# Mutating a minibinder against the ATP synthase epsilon chain

The starting design is a 69-residue minibinder whose two helices lie across a patch, mostly strands, of the ATP synthase epsilon chain from Rhizobium johnstonii.

Target sequence: MADNFNFELVSPERLLLSEMVTEVVIPATEGEMTVMANHAPTMTTIKPGVVSVRSASGKKQDYVVFGGFADILPTGCTLLAESAVPVEELQKDELTRRIEAARQELEHAELHEHKSKLEHFIMEMTHLRGVVEQD

Starting binder: SRELRRVLRKLKRTIRKLRRLMRRLARLRAEGEETEEIEEEIEETTSEIYELFEIGYEYADRIEELENQ

This is the structural model for those sequences.
């Protein structure tokens, strides 16, 4: 029997989830992280990707996130997303539209640091599109 | 990391405030009340939220640089 912990997935537009869960997999910037009860305190940035949640009831839920932070404590985890949507609510061409917008911004970017961030974002979004559209 | 955690706590609080304001807006609209003041507060709170995201990223970048030394 797995221990549970409180998980909140929050964005400015909506509270997407607030419940007891047994496991959350988050797309942390340095790599995928699996969070379970009693995880050591950690704060990390979130890259575009999929958040996978297993509720205390056994229900599985997946969300697409587009950046943000995870604040992880032994008793709970809060994911503060810039934008997030349940996978089933993701619009058909939303990822392609976001990638195209980023490419247009990259075309006009002049600073090396800005270009590098946009290139990385496009890479992560392209990978995310491949993962989501396979399913 | 103390500065980042402080920013994330404020970010969470400010997002909660925005949701309360949105509920008040919905109630005022349903009652036919004027909404100009609440809409202005919503705009200000939204701007503060995204500013806090940027501040958080700046602290996170600084922490990452230190960890890679």

On the binder's first helix, Leu4, Leu8 and Leu11 together cover target Met43, Phe69 and Leu80, while Lys12 and Arg16 form salt bridges with target Glu8. On the second, Phe53 and Tyr57 meet target Phe69 and Glu82.

Every structure and binding outcome here is computed, and nothing is measured. Each candidate adds mutations to the incumbent, the best design so far, and is compared with it.

## Leu8→Phe and Phe53→His

Is this candidate predicted to bind more strongly than the incumbent, or more weakly? More weakly.

Binder Phe8 extends to target Asp71 and Thr78, but His53, on the second helix, gives up target Leu80 and Ala81. Binder Tyr50 also loses its contacts. A smaller, polar ring may cover this hydrophobic patch poorly, though either mutation could be responsible.

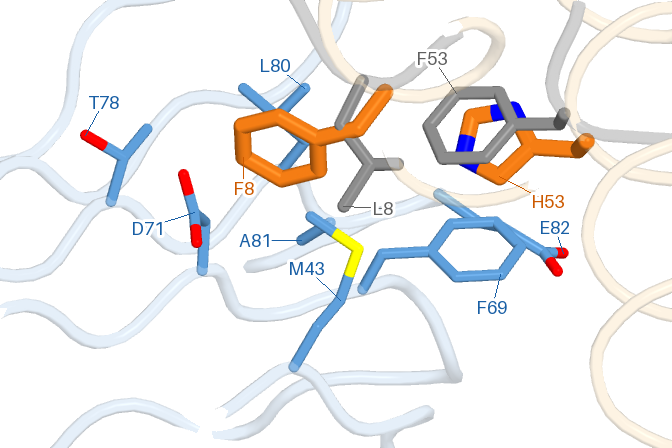
Leu8→Phe and Phe53→His near target Met43, Phe69 and Leu80, with old side chains gray, new ones orange and target residues blue. These views use one predicted model apiece and draw its polar contacts as dashes; the text counts only contacts that most of the models share.

## Arg19→Lys and Tyr57→Arg

Do these mutations weaken or strengthen the modelled grip? They weaken it greatly.

Binder Lys19, on the first helix, gains a salt bridge to target Glu8, and Arg57 gains one to target Glu82. However, the tyrosine's contacts with target Thr45 and Phe69 vanish, as does its hydrogen bond to the Gly68 backbone. Charge pairing seems a poor replacement for that ring.

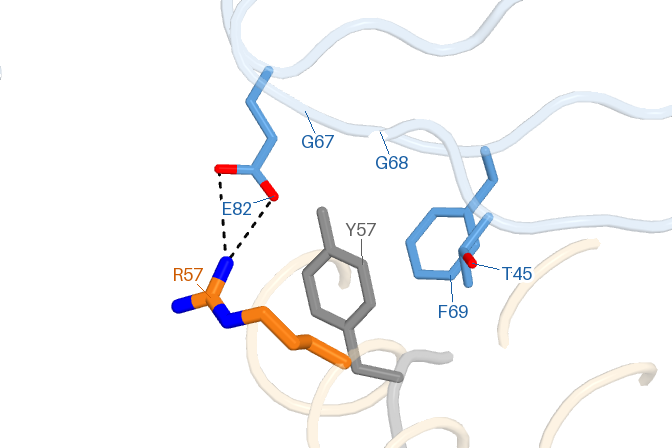
Tyr57→Arg beside target Thr45, Gly68, Phe69 and Glu82.

## Ser1→Glu and Phe53→Arg

How would predicted binding shift with these mutations? It would likely weaken sharply.

At the binder's tip, Glu1 settles against target Met43. Arg53 retains target Glu82 but leaves Phe69, Leu80 and Ala81, and binder Tyr50 disengages. Losing that hydrophobic cover is the likelier cause.

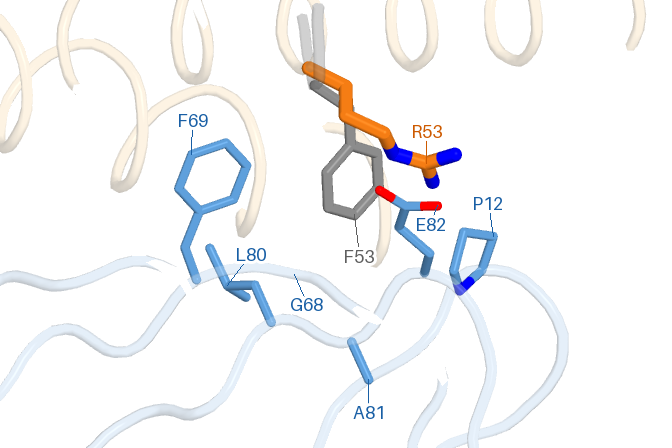
Phe53→Arg beside target Phe69, Leu80, Ala81 and Glu82.

## Leu4→Pro and Tyr57→His

What is the predicted consequence for binding, in brief? A steep decline.

Binder Pro4 keeps target Met43 but loses Phe69, and proline can disturb a helix. His57 still hydrogen-bonds to target Glu82 but no longer reaches Thr45, Gly68 or Phe69. Both mutations withdraw from target Phe69, so both may contribute.

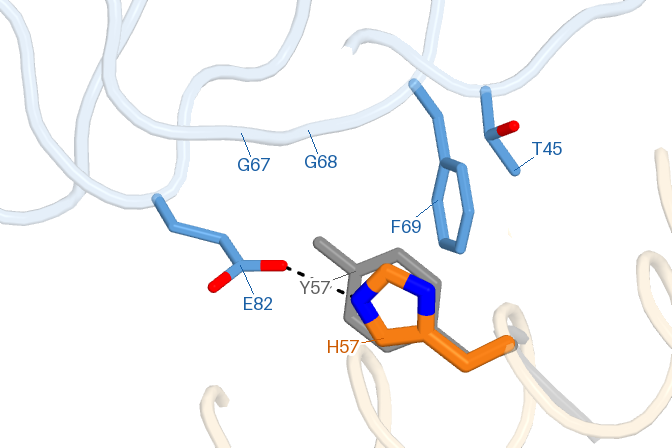
Tyr57→His beside target Thr45, Gly68, Phe69 and Glu82.

## Tyr50→Trp and Phe53→Arg

Should we expect a stronger binder than the incumbent, or a weaker one? A weaker one.

Binder Tyr50 rests on target Pro12 and hydrogen-bonds to the Glu82 backbone, whereas the bulkier Trp50 finds no stable contact. Arg53 again holds only target Glu82. Both probably loosen the second helix.

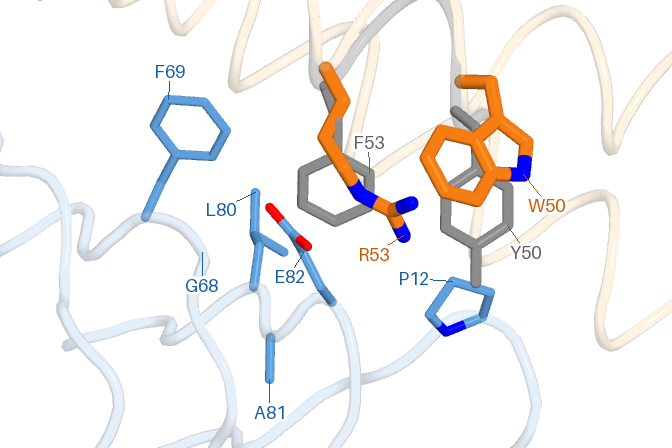
Tyr50→Trp and Phe53→Arg near target Pro12, Phe69 and Glu82.

## Leu4→Lys and Gly56→Ala

Does this pair loosen or tighten the predicted grip? It loosens it considerably.

Binder Lys4 still touches target Met43 and Phe69, and Ala56, on the second helix, makes firmer contact with Phe69 than glycine does. The contacts do not explain the loss. A charge beside hydrophobic residues, or crowding by the new methyl group, might.

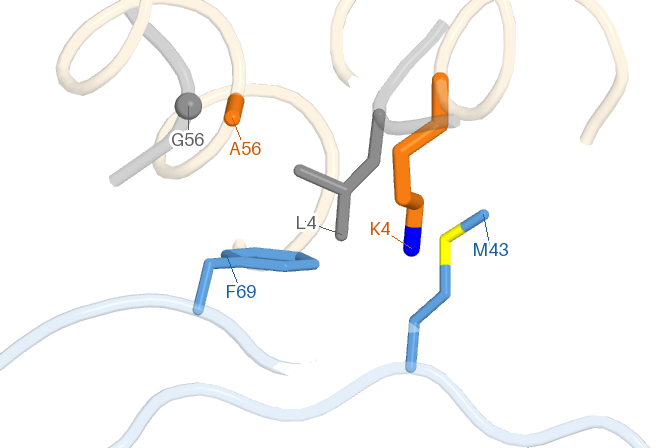
Leu4→Lys and Gly56→Ala beside target Met43 and Phe69.

## Arg19→Leu and Tyr50→Phe

Which way would computed binding move with these mutations? It would probably strengthen, and this candidate becomes the incumbent.

Binder Leu19 keeps the contacts with target Arg14 and Leu15, without placing a positive charge beside that arginine. Phe50 stays on target Pro12 but gives up the backbone hydrogen bond. Nonpolar side chains may suit these sites, though the credit cannot be divided.

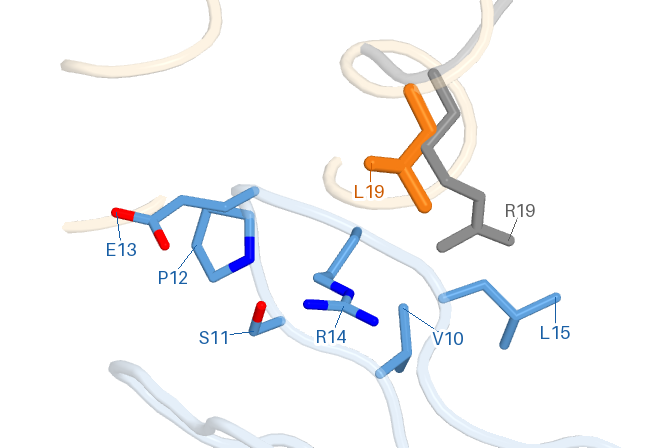
Arg19→Leu beside target Arg14 and Leu15.

## Leu19→Tyr and Phe53→Tyr

What is the predicted effect on binding? Negligible.

Both binder tyrosines preserve the old contacts and add hydrogen bonds to the target backbone: Tyr19 to Ser11, Arg14 and Leu15, and Tyr53 to Leu80 and Ala81. These bonds may merely repay the cost of displacing water. The incumbent stays.

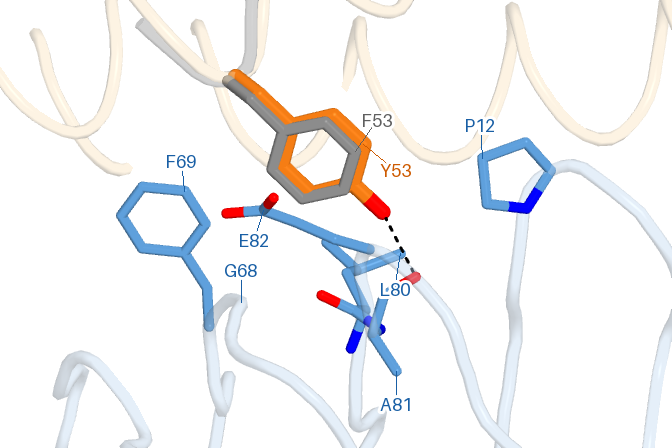
Phe53→Tyr beside target Phe69, Leu80, Ala81 and Glu82.

## Lys12→Leu and Phe53→Met

Is this a stronger or a weaker predicted binder than the incumbent? Neither; it is about equivalent and is not kept.

Binder Leu12 still touches target Thr78 and Leu80 but drops the Glu8 salt bridge and Thr78 hydrogen bond. Met53 keeps target Phe69 and Glu82, trading Leu80 and Ala81 for Pro12. A flexible hydrophobic side chain apparently can replace this ring.

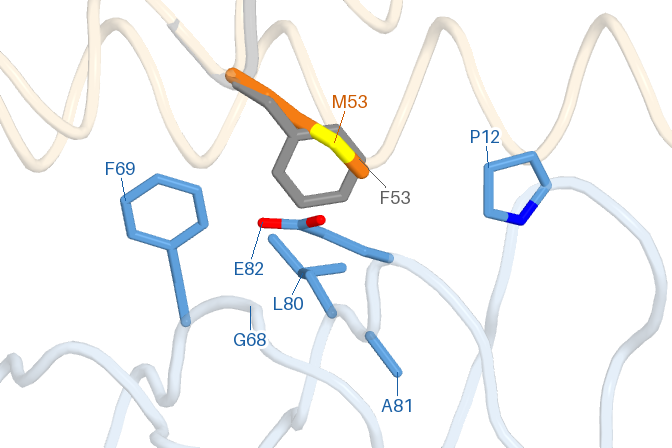
Phe53→Met beside target Pro12, Phe69 and Glu82.

## Ile15→Leu and Gly56→Ala

Do these mutations weaken or strengthen the computed hold? They weaken it.

Midway along the binder's first helix, Ile15 only grazes target Val10, Ser11 and Pro12. Leu15 engages them and Leu80, while Ala56 meets target Phe69. Added contacts cannot explain a decline. Gly56→Ala appears in another weakened candidate, making it suspect, but it is never tested alone.

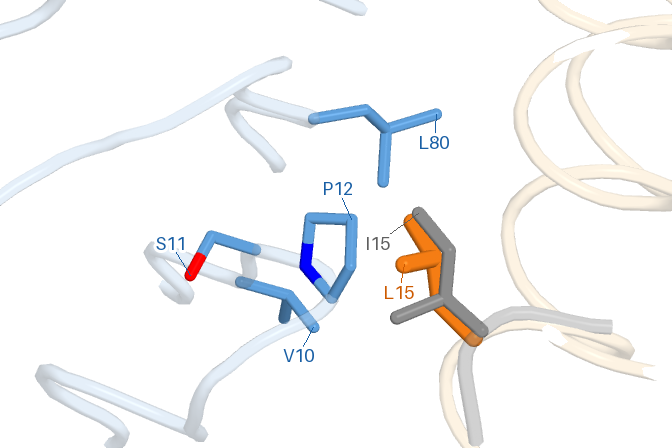
Ile15→Leu beside target Val10, Ser11, Pro12 and Leu80.

## Leu8→Ala and Leu19→Ile

How would modelled binding respond to this pair? It would likely weaken greatly.

Binder Ile19 retains target Arg14 and Leu15. The short Ala8 loses target Phe69 and scarcely reaches Met43 and Leu80. A gap over this hydrophobic patch is the more plausible cause.

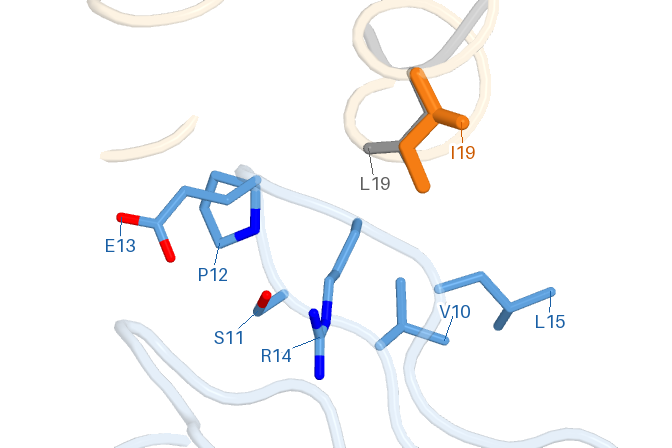
Leu19→Ile beside target Arg14 and Leu15.

## Leu11→Ile and Ile15→Tyr

Briefly, what is the expected consequence for binding? A large decline.

Binder Ile11 keeps target Leu80, and Tyr15 spreads over target Val10, Ser11, Pro12 and Leu15. Binder Leu19 loses target Arg14. The contacts explain little, although the large ring may crowd its neighbors, and isoleucine favors helices less than leucine does.

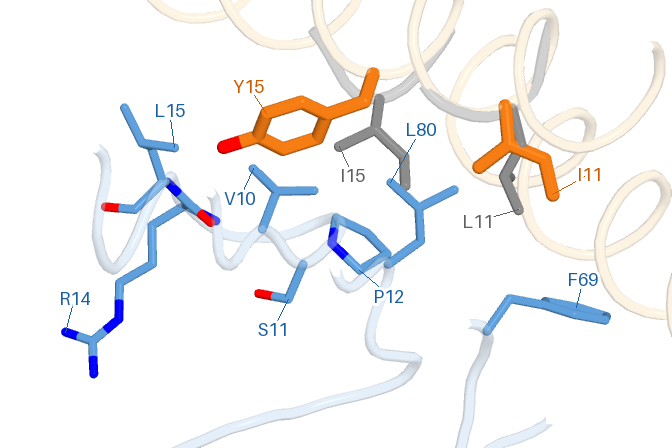
Leu11→Ile and Ile15→Tyr near target Val10, Pro12, Leu15 and Leu80.

## Ile15→Leu and Leu18→Ile

Does the prediction show a stronger binder than the incumbent, or a weaker one? A stronger one, which becomes the new incumbent.

The binder shifts on the target. Its Leu15 now covers target Met43, Phe69 and Leu80, and position 18 moves from target Pro12 to Leu80. Binder Leu11 gains target Met43 and Phe69, while Leu4 and Arg5 leave Met43. The new placement may fit the patch better. Ile15→Leu also occurs in a weaker candidate, so its benefit cannot be assumed apart from this pairing.

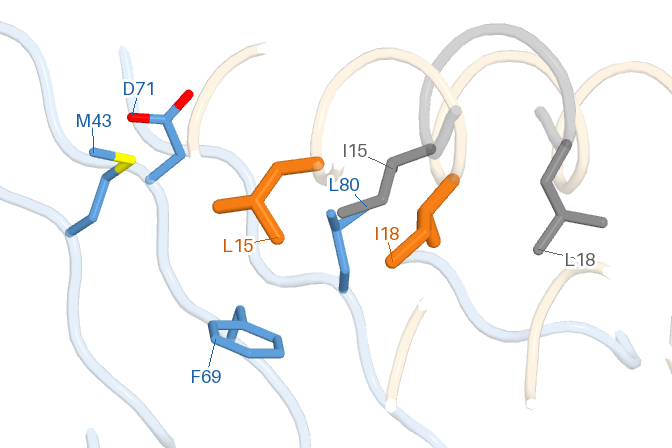
Ile15→Leu and Leu18→Ile near target Met43, Phe69 and Leu80, with the old binder laid onto the new pose.

## Met22→Tyr and Asp61→Glu

Does this pair loosen or tighten the modelled grip? It loosens it.

Binder Met22, on the first helix, lies against target Val10, Ser11, Pro12 and Leu80, but Tyr22 only brushes Pro12 and Glu13. Glu61, on the second, gains a salt bridge to target Lys117. The binder shifts again, restoring some earlier contacts, perhaps because the rigid ring cannot fit where methionine does.

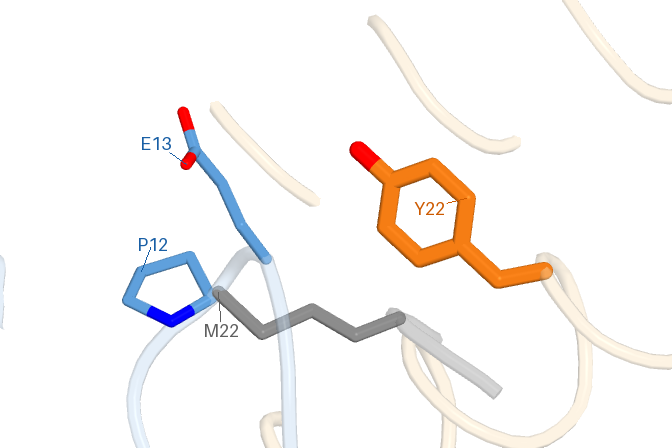
Met22→Tyr near target Pro12 and Glu13, with the old binder laid onto the new pose.

## Met22→Leu and Ala26→Val

How would predicted binding shift with these mutations? Probably very little, so the incumbent stays.

Binder Leu22 preserves methionine's contacts, and Val26, a turn further along, touches target Leu15 as alanine does. Both sites seem to accept modest aliphatic substitutions.

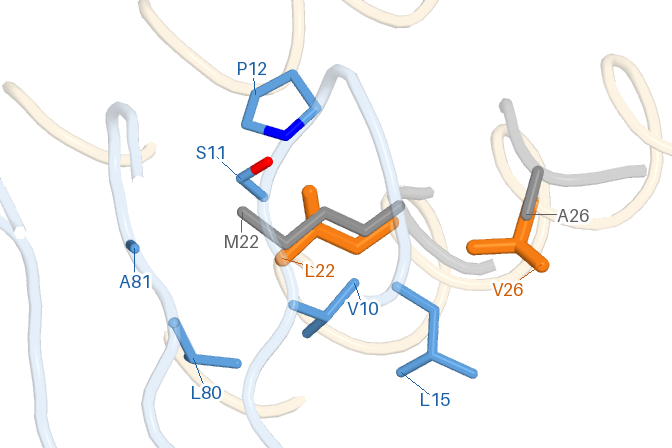
Met22→Leu and Ala26→Val beside target Val10, Pro12, Leu15 and Leu80.

## Lys12→Glu and Arg23→Tyr

What is the computed effect on binding? Negligible.

Binder Glu12 keeps target Met43 but loses the Asp71 salt bridge. Tyr23, on the same helix, replaces a salt bridge to target Glu8 with a hydrogen bond and touches target Leu15. Binder Asp61 pairs with target Lys117. The lost charge pairs seem replaceable, and the incumbent stays.

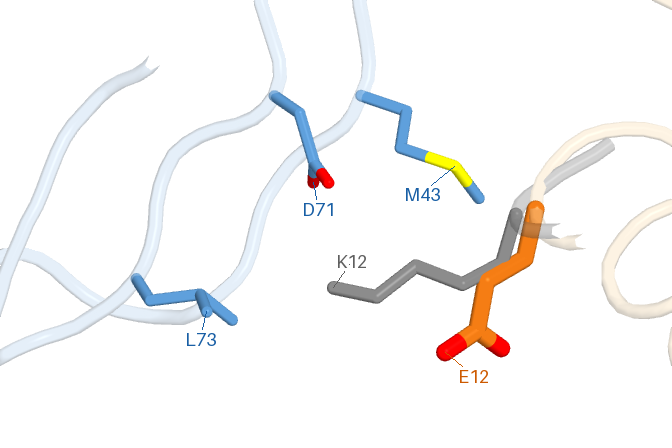
Lys12→Glu beside target Met43, Asp71 and Leu73.

## What this target wants

The best design carries Ile15→Leu, Leu18→Ile, Arg19→Leu and Tyr50→Phe. It is predicted to bind far better than the start, with a confidently modelled interface.

Final binder: SRELRRVLRKLKRTLRKILRLMRRLARLRAEGEETEEIEEEIEETTSEIFELFEIGYEYADRIEELENQ

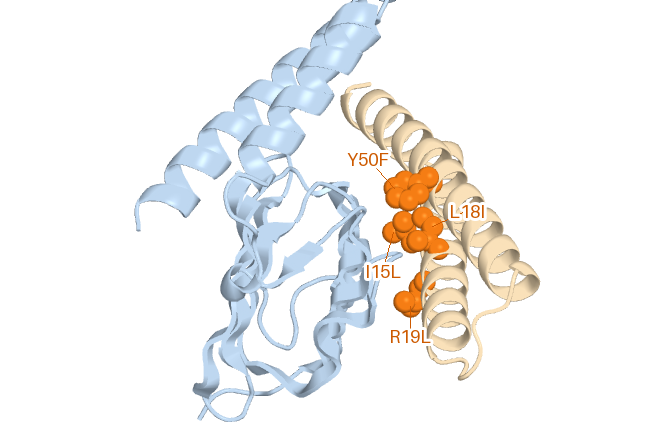
The final complex, with the target pale blue, the binder pale orange and side chains that differ from the start as orange spheres.

The predictions favor hydrophobic cover over target Met43, Phe69 and Leu80, extending to Val10 and Pro12. On the binder's first helix, this means leucines at 8, 11, 15 and 19, isoleucine at 18, and methionine or leucine at 22.

On the second helix, they favor Phe50, a large hydrophobic residue at 53 (phenylalanine, with tyrosine or methionine tolerated before the shift), and Tyr57, which combines ring contacts with hydrogen bonds to target Gly68 and Glu82.

Because mutations come in pairs, the warnings are inferences. The predictions disfavor arginine or histidine at binder positions 53 and 57, and tyrosine at 15 or 22. They also caution against replacing binder Leu8 or Gly56 and, in the starting pose, Leu4. Extra salt bridges and hydrogen bonds do not appear to make up for lost hydrophobic fit.